Q: The target is a peroxiredoxin family protein from Puia sp.: MGYVTHLIYTPLIAFMALAAETFAQGTPPPAAIMPDFTFRTAPGKTLTPADIPRDKPALIVFVDVDCDHCRQAVQEMNDSAVLLSRVHLYIASLAAAPQLKAFAGKYGPRLKAEWLSDPDARNMVRFNPVRYPAMFLYSPDKRLLDYEDNVETIFRIERSIRAFRRL

The starting design is an 85-residue minibinder: SRKKEREMREAIRRLRAQKDEVEDLGDEELEDLYEFALEVADMYEEAVDGGEDPEDVAFLAEELEKLLGKLPLMKEELKKARARR

In silico complex, binder last:
């Protein structure tokens, strides 16, 4: 990792950042920093990035409760609940709060997650997911570590979570 | 069950004995998986010793069994890859 602190000179960092933005033409890459958001969690209560504790990574997942792949993803996460205790877990949906609560109880009962209803898409658009399920893994500093938007590739997020403990 | 618990504790002892072998193979994914398996093993023993809900103990046992099955497969593939070189 000396390349980040010493061997990644300004021209190399600038070139890689520019190249990533340039080559993501049809689908822009996810933002490198956690977007500013405000989920309404209960009357008079909100969740913002500042409310996420900085003691471990955060995993923010967007699901559609009517999507079979999203049901599968939540069931896979539920089976991996032990690993996911290593992150602050947030699962957001455009579904209204009662529907999301029913979905959570049916498919994710072992998950220690905050389930976030976003029916007007105010927060979802800040992440700009291309397809569901969309999974954004952030460091405690709120920098993007990994992103997956396919139920078949959830194992890559799990691999990234295991790798973070080493770092 | 007591038989299942004894088999699991024996499997955990065998898991813990693999530390040097895992380190010698030097594969980061294998090391990350091994360390997670050790963490789950610790959680399992703490849950059993603390008399936690049998369903929670069973869930930890299932997770640990999956990890104990994955580790030998990864080790074997890495050994085969190195032997071909």
């Amino acid at each position: 990792m000396g390349y980040v602190t010493h061997l990644i000179y300004t021209p190399l960092i600038a070139f890689m950042a520019l190249a990533a933005e340039t080559f993501a033409q049809g689908t822009p890459p996810p933002a490198a920093i956690m977007p500013d958001f405000t989920f309404r969690t209960a009357p008079g209560k909100t969740l913002t990035p500042a409310d996420i504790p900085r003691d471990k990574p955060a995993l923010i997942v967007f699901v559609d409760v009517d999507c079979d792949h999203c049901r599968q993803a939540v069931q896979e996460m539920n089976d991996s609940a032990v690993l996911l205790s290593r992150v602050h877990l947030y699962i957001a949906s455009l579904a209204a709060a009662p529907q999301l609560k029913a979905f959570a109880g049916k498919y994710g009962p072992r998950l220690k997650a905050e389930w976030l209803s976003d029916p007007d898409a105010r927060n979802m658009v800040r992440f700009n997911p291309v397809r569901y399920p969309a999974m954004f893994l952030y460091s405690p500093d709120k920098r993007l570590l990994d992103y997956e938007d396919n139920v078949e590739t959830i194992f890559r997020i799990e691999r990234s979570i295991r790798a973070f403990r080493r770092l | 069950s007591r038989k299942k618990e004894r088999e699991m504790r024996e499997a955990i002892r065998r898991l813990r004995a693999q530390k040097d072998e895992v380190e010698d193979l030097g594969d980061e994914e294998l090391e990350d998986l091994y360390e997670f398996a050790l963490e789950v093993a610790d959680m399992y023993e703490e849950a059993v010793d603390g008399g936690e809900d049998p369903e929670d103990v069973a869930f930890l046992a299932e997770e640990l069994e999956k990890l104990l099955g994955k580790l030998p497969l990864m080790k074997e593939e890495l050994k085969k890859a190195r032997a071909r070189r």

How does it sit?

A: Every structure and outcome here is computed, and none is measured. The binder's second helix lays F36 against the target's V82, L83, R86 and R162, while acidic side chains along it pair with target arginines. Its third helix adds F59 and E63 beside the target's V82. This design is the first incumbent, against which variants are compared.

Q: Binder D32 touches the target's R162 and A163 and salt-bridges R166, near F36's site. Is D32G/F36W an upgrade?

A: No, a large predicted downgrade, with no reliable placement. Glycine loses the charge and may destabilize the helix, while tryptophan adds bulk.

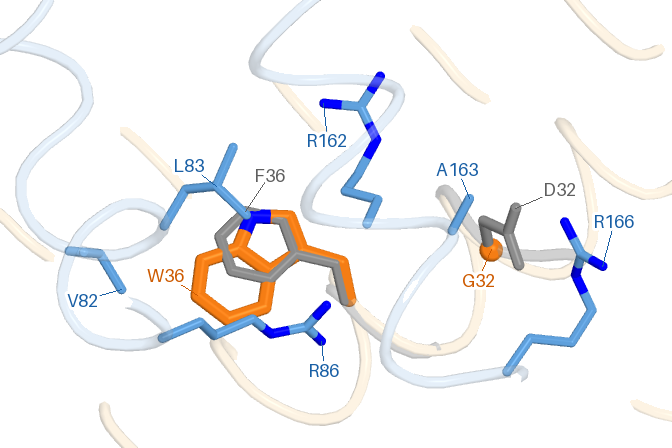
D32G/F36W overlaid on the incumbent's pose near target V82, R162 and R166, with old side chains gray, new ones orange and target residues blue. Throughout, dashed lines are the polar contacts of just the one model drawn; the discussion ignores those that don't recur across predictions.

Q: Binder F59 rests on the target's A81, V82 and R110. In the model, does D32W/F59D tighten or loosen the complex?

A: It loosens it greatly, leaving the pose uncertain. Either losing D32's salt bridge or putting charge against nonpolar surface could be responsible.

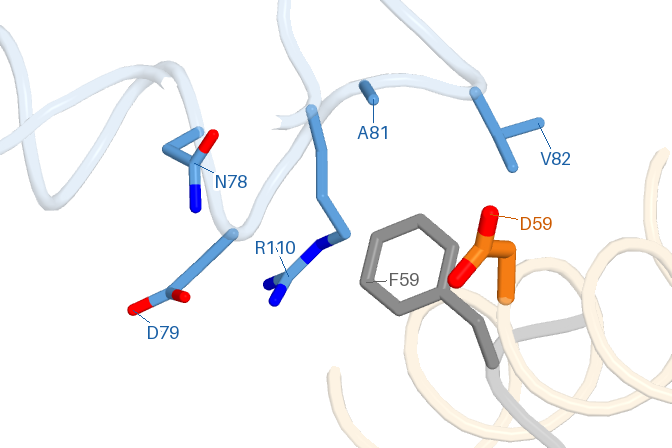
F59D near target A81, V82 and R110.

Q: Binder E55 only grazes the target's R110. Could F36L/E55Y cost some grip?

A: Yes, the predicted grip loosens sharply, and no clear pose emerges. Leucine may underfill F36's site, though E55Y could contribute.

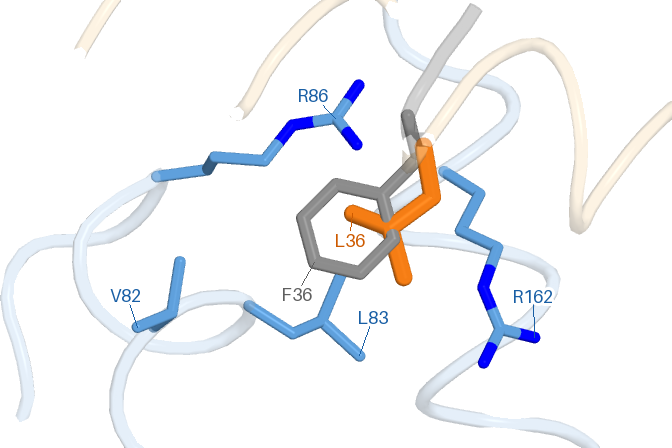
F36L near target V82, L83, R86 and R162.

Q: Binder E63 lies against the target's V82. Is E63R an upgrade?

A: No, a steep downgrade in the prediction, without a dependable pose. A long, positive side chain probably suits this arginine-rich surface poorly.

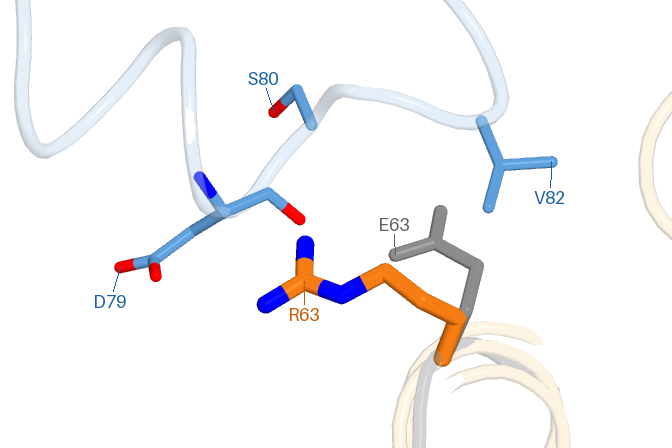
E63R overlaid on the incumbent's pose near target D79, S80 and V82.

Q: Does D32E, lengthening the acid paired with the target's R166, tighten or loosen the modelled complex?

A: It loosens it greatly. Glutamate touches the target's A163 and R166, but its salt bridge moves to R159 and the R162 contact goes. Geometry apparently matters beyond charge.

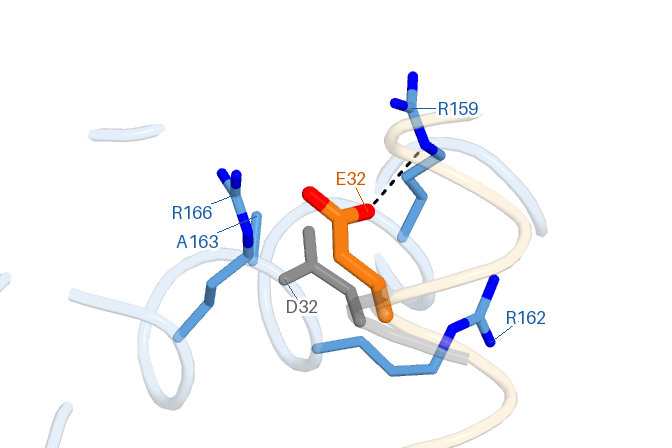
D32E among target R159, R162, A163 and R166.

Q: Both F36 and F59 touch the target's V82. Could F36V/F59Y cost some grip?

A: Yes, a great deal, with no trustworthy pose predicted. Valine may leave a gap, or tyrosine's hydroxyl may fit poorly.

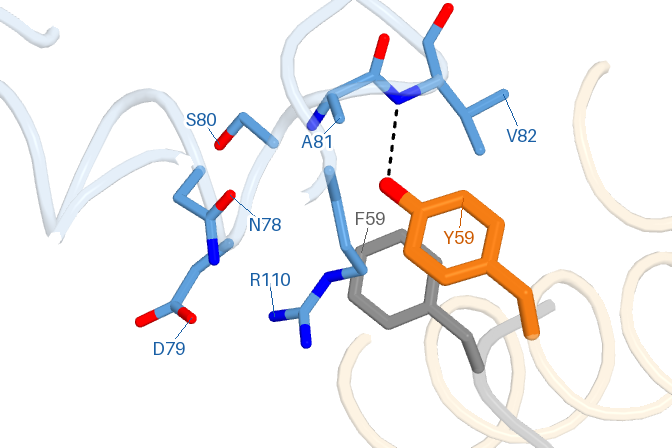
F59Y near target A81, V82 and R110.

Q: Is D32I/F36W, changing both residues that flank the target's R162, an upgrade?

A: No, a plain predicted downgrade. Tryptophan keeps F36's partners, and isoleucine touches the target's R162 and A163. However, both D32 and E28 lose their salt bridges to target R166, and binder L33 leaves R162. The lost charge pairing is a likely cause.

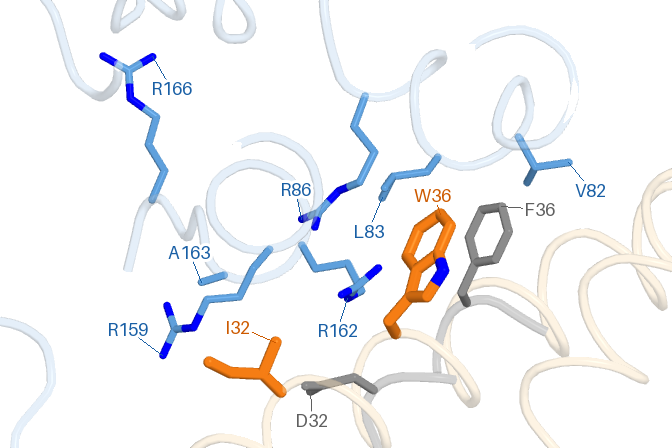
D32I/F36W near target V82, R86, R162 and R166.

Q: Does D32Q, again replacing a partner of the target's R166, tighten or loosen the modelled complex?

A: It loosens it severely, and the placement becomes unclear. Glutamine has neither aspartate's charge nor its short reach, and both may matter.

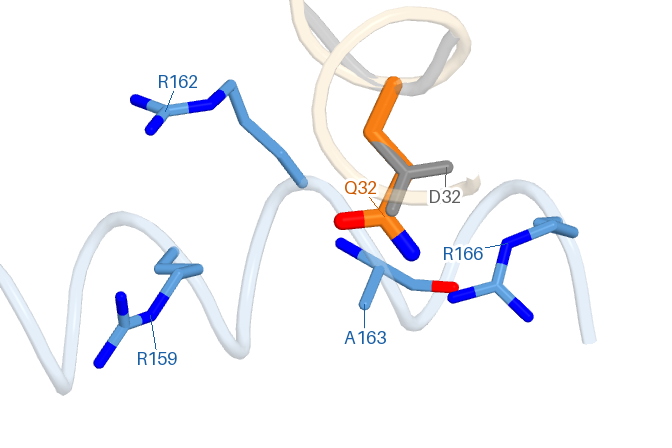
D32Q overlaid on the incumbent's pose near target R162, A163 and R166.

Q: Binder V40 just brushes the target's V82. Could D32A/V40E cost some grip?

A: Yes, the predicted grip falls steeply, without a settled pose. Alanine cannot salt-bridge the target's R166, and glutamate may be unwelcome beside V82.

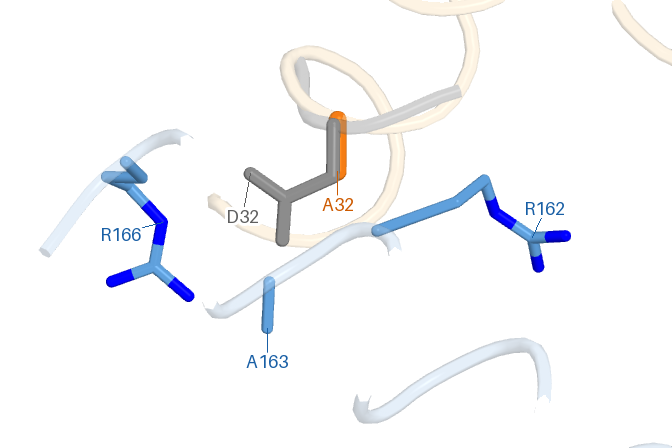
D32A overlaid on the incumbent's pose near target R162, A163 and R166.

Q: Binder E29 pairs with the target's R159, and E39 with R86 and R165. Is E29D/E39N an upgrade?

A: No, a major predicted downgrade, with no convincing pose. Shortening one acid and neutralizing the other could each disrupt a salt bridge.

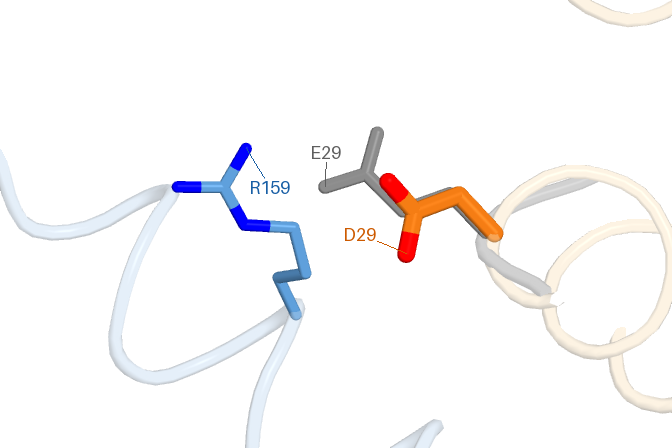
E29D overlaid on the incumbent's pose near target R159.

Q: Does E39Q/E63D, facing the target's R86, R165 and V82, tighten or loosen the modelled complex?

A: It loosens it greatly, leaving the pose unresolved. Lost charge at 39 or lost reach at 63 could explain that.

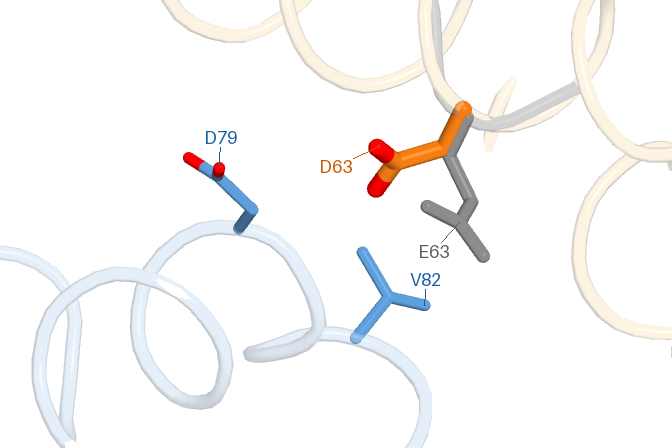
E63D overlaid on the incumbent's pose near target D79 and V82.

Q: Could F59M, replacing the ring against the target's A81, V82 and R110, cost some grip?

A: No, the predicted grip tightens, and this becomes the incumbent. Methionine keeps the target's V82 and R110, and binder E62 gains a salt bridge to R110. Binder E39 loses target R165, however, and M43 loses V82. A flexible nonpolar chain seems acceptable here, but the contacts don't clearly explain the gain.

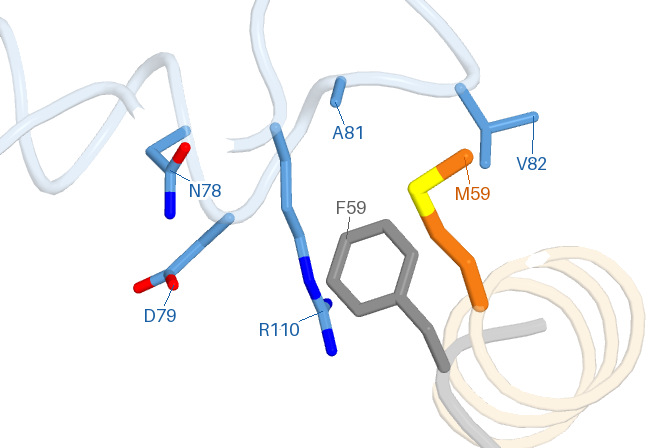
F59M near target A81, V82 and R110.

Q: Binder E39 now pairs only with the target's R86. Is E39N an upgrade?

A: No, a large predicted downgrade, with no reliable pose. Made alone, this mutation suggests that the site needs glutamate's charge, reach or both.

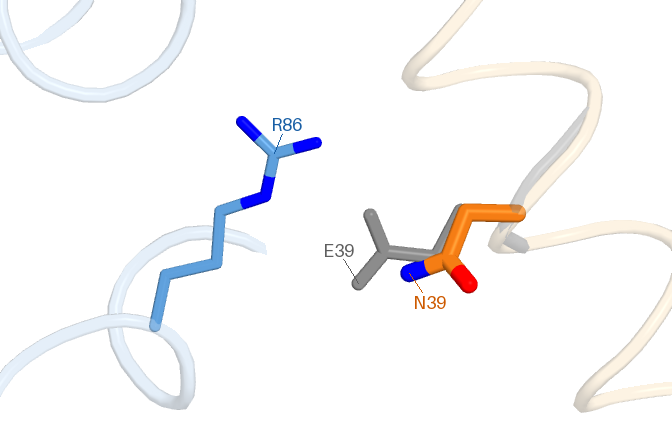
E39N overlaid on the incumbent's pose near target R86.

Q: Binder E62 pairs with the target's R110, while L67 makes no lasting target contact. Does E62F/L67N tighten or loosen the modelled complex?

A: It tightens it, and both mutations enter the incumbent. F62 trades the salt bridge for packing against the target's D79, while N67 stays off the target. Binder M43 regains target V82, and E63 adds contact with S80 and a hydrogen bond to A81's backbone. The third helix may seat better, though neither mutation can be credited alone.

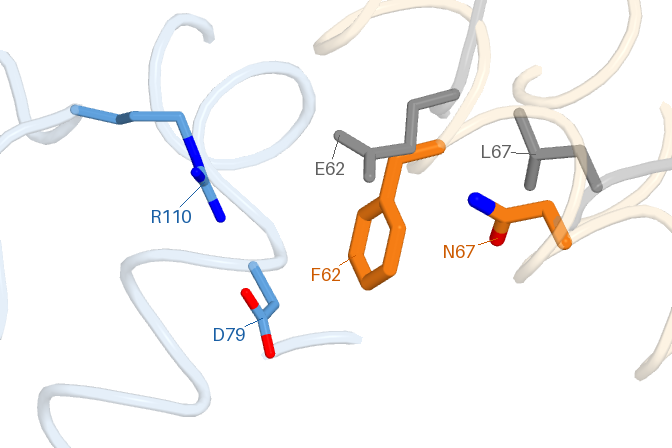
E62F/L67N, with target D79 and R110.

Q: Binder E63 now touches the target's S80 and V82 and hydrogen-bonds to the backbone of A81, V82 and L83. Could E63L cost some grip?

A: Yes, the predicted grip loosens drastically and the pose is uncertain. Leucine cannot accept those hydrogen bonds, which probably anchor this helix.

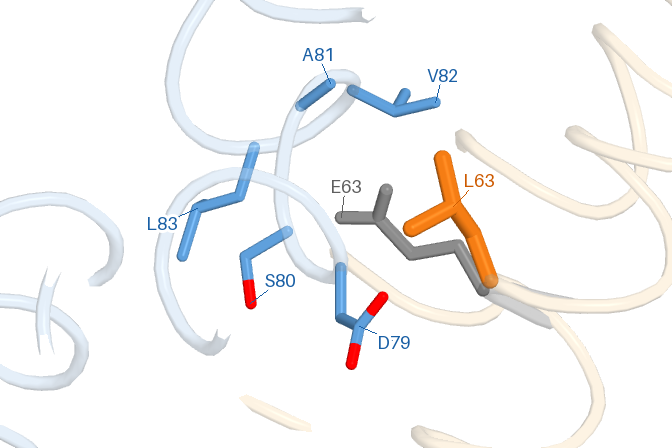
E63L overlaid on the incumbent's pose near target S80, A81, V82 and L83.

Q: Binder F36 still sits among the target's V82, L83, R86 and R162. Is F36D an upgrade?

A: No, a severe predicted downgrade, with no clear placement. Despite the nearby arginines, this site seems to want a large nonpolar ring.

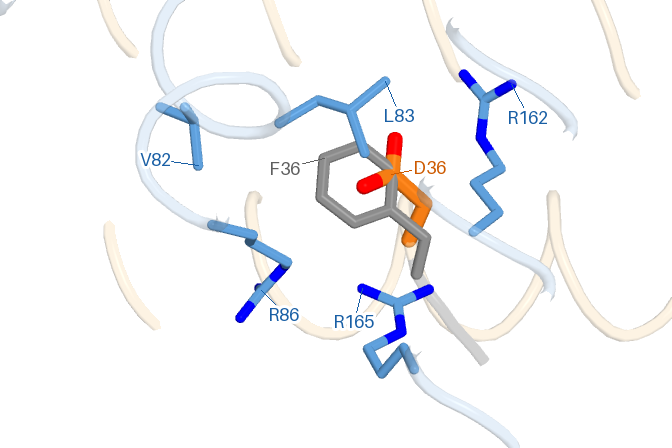
F36D near target V82, L83, R86 and R162.

Q: Binder R2 has no persistent target contact, and M59 touches the target's V82 and R110. Does R2E/M59F tighten or loosen the modelled complex?

A: It tightens it, and this becomes the incumbent. The restored phenylalanine covers the target's D79, A81, V82 and R110, though binder E29 loses its salt bridge to R159. E2 stays clear of the target. Since methionine wins earlier, the ring may fit better alongside F62, or the added negative charge may help.

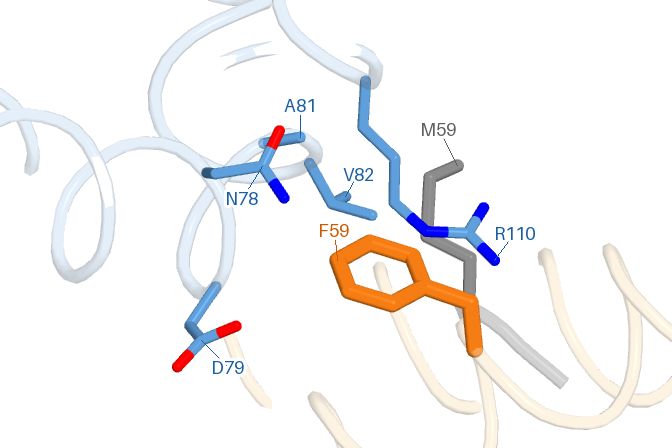
M59F near target D79, A81, V82 and R110.

Q: Binder E39 again pairs with the target's R86 and R165, and F59 spans D79, A81, V82 and R110. Could E39K/F59L cost some grip?

A: Yes, the predicted grip loosens. Lysine only skims the target's R86, and leucine keeps just R110. Binder E29 regains target R159, while D32 loses A163. Charge reversal and reduced packing are both plausible causes.

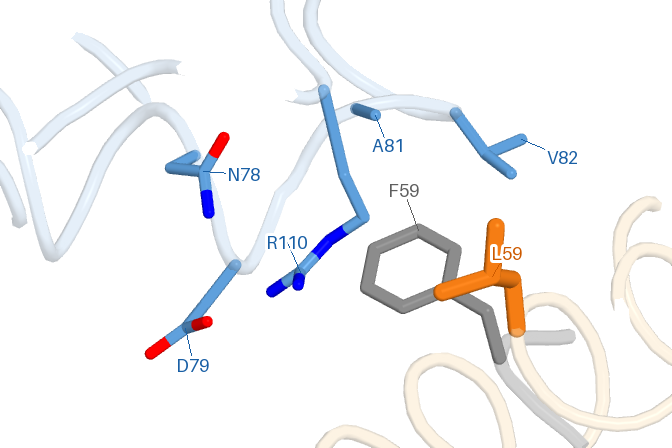
F59L near target D79, A81, V82 and R110.

Q: Which design is best overall?

A: The incumbent, carrying R2E/E62F/L67N, with position 59 back at phenylalanine. It is predicted to be far better than the start, with a confidently modelled interface: SEKKEREMREAIRRLRAQKDEVEDLGDEELEDLYEFALEVADMYEEAVDGGEDPEDVAFLAFELEKNLGKLPLMKEELKKARARR

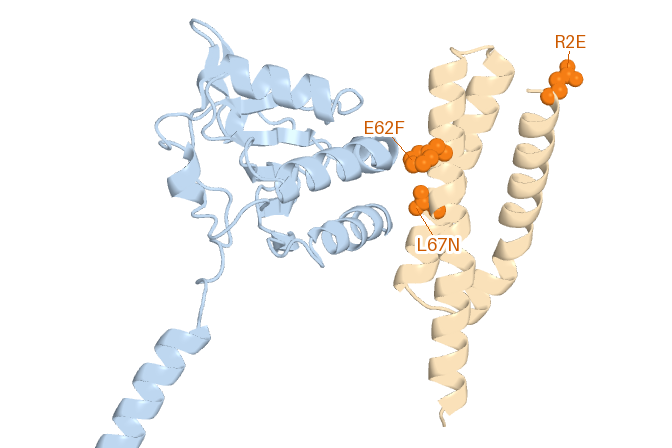
The final complex, with the target pale blue, the binder pale orange and side chains differing from the start as orange spheres.

Q: What does this target want from a binder?

A: The predictions favor nonpolar packing around the target's V82, bordered by acids facing its arginines. On the binder's second helix, that means phenylalanine at 36, aspartate at 32 and E28 for target R166, and glutamate at 39 for R86 and R165.

On the third helix, they favor phenylalanine or methionine at 59, depending on context, and glutamate at 63 for the target's A81 to L83 backbone. F62 against target D79 is favored together with N67. Binder E55 also pairs with target R110, K66 hydrogen-bonds to D79 and S80, and K70 pairs with E158, though close to the like-charged R162.

The predictions argue against shrinking or charging F36, replacing E63, removing E39's negative charge, or changing D32, even to glutamate.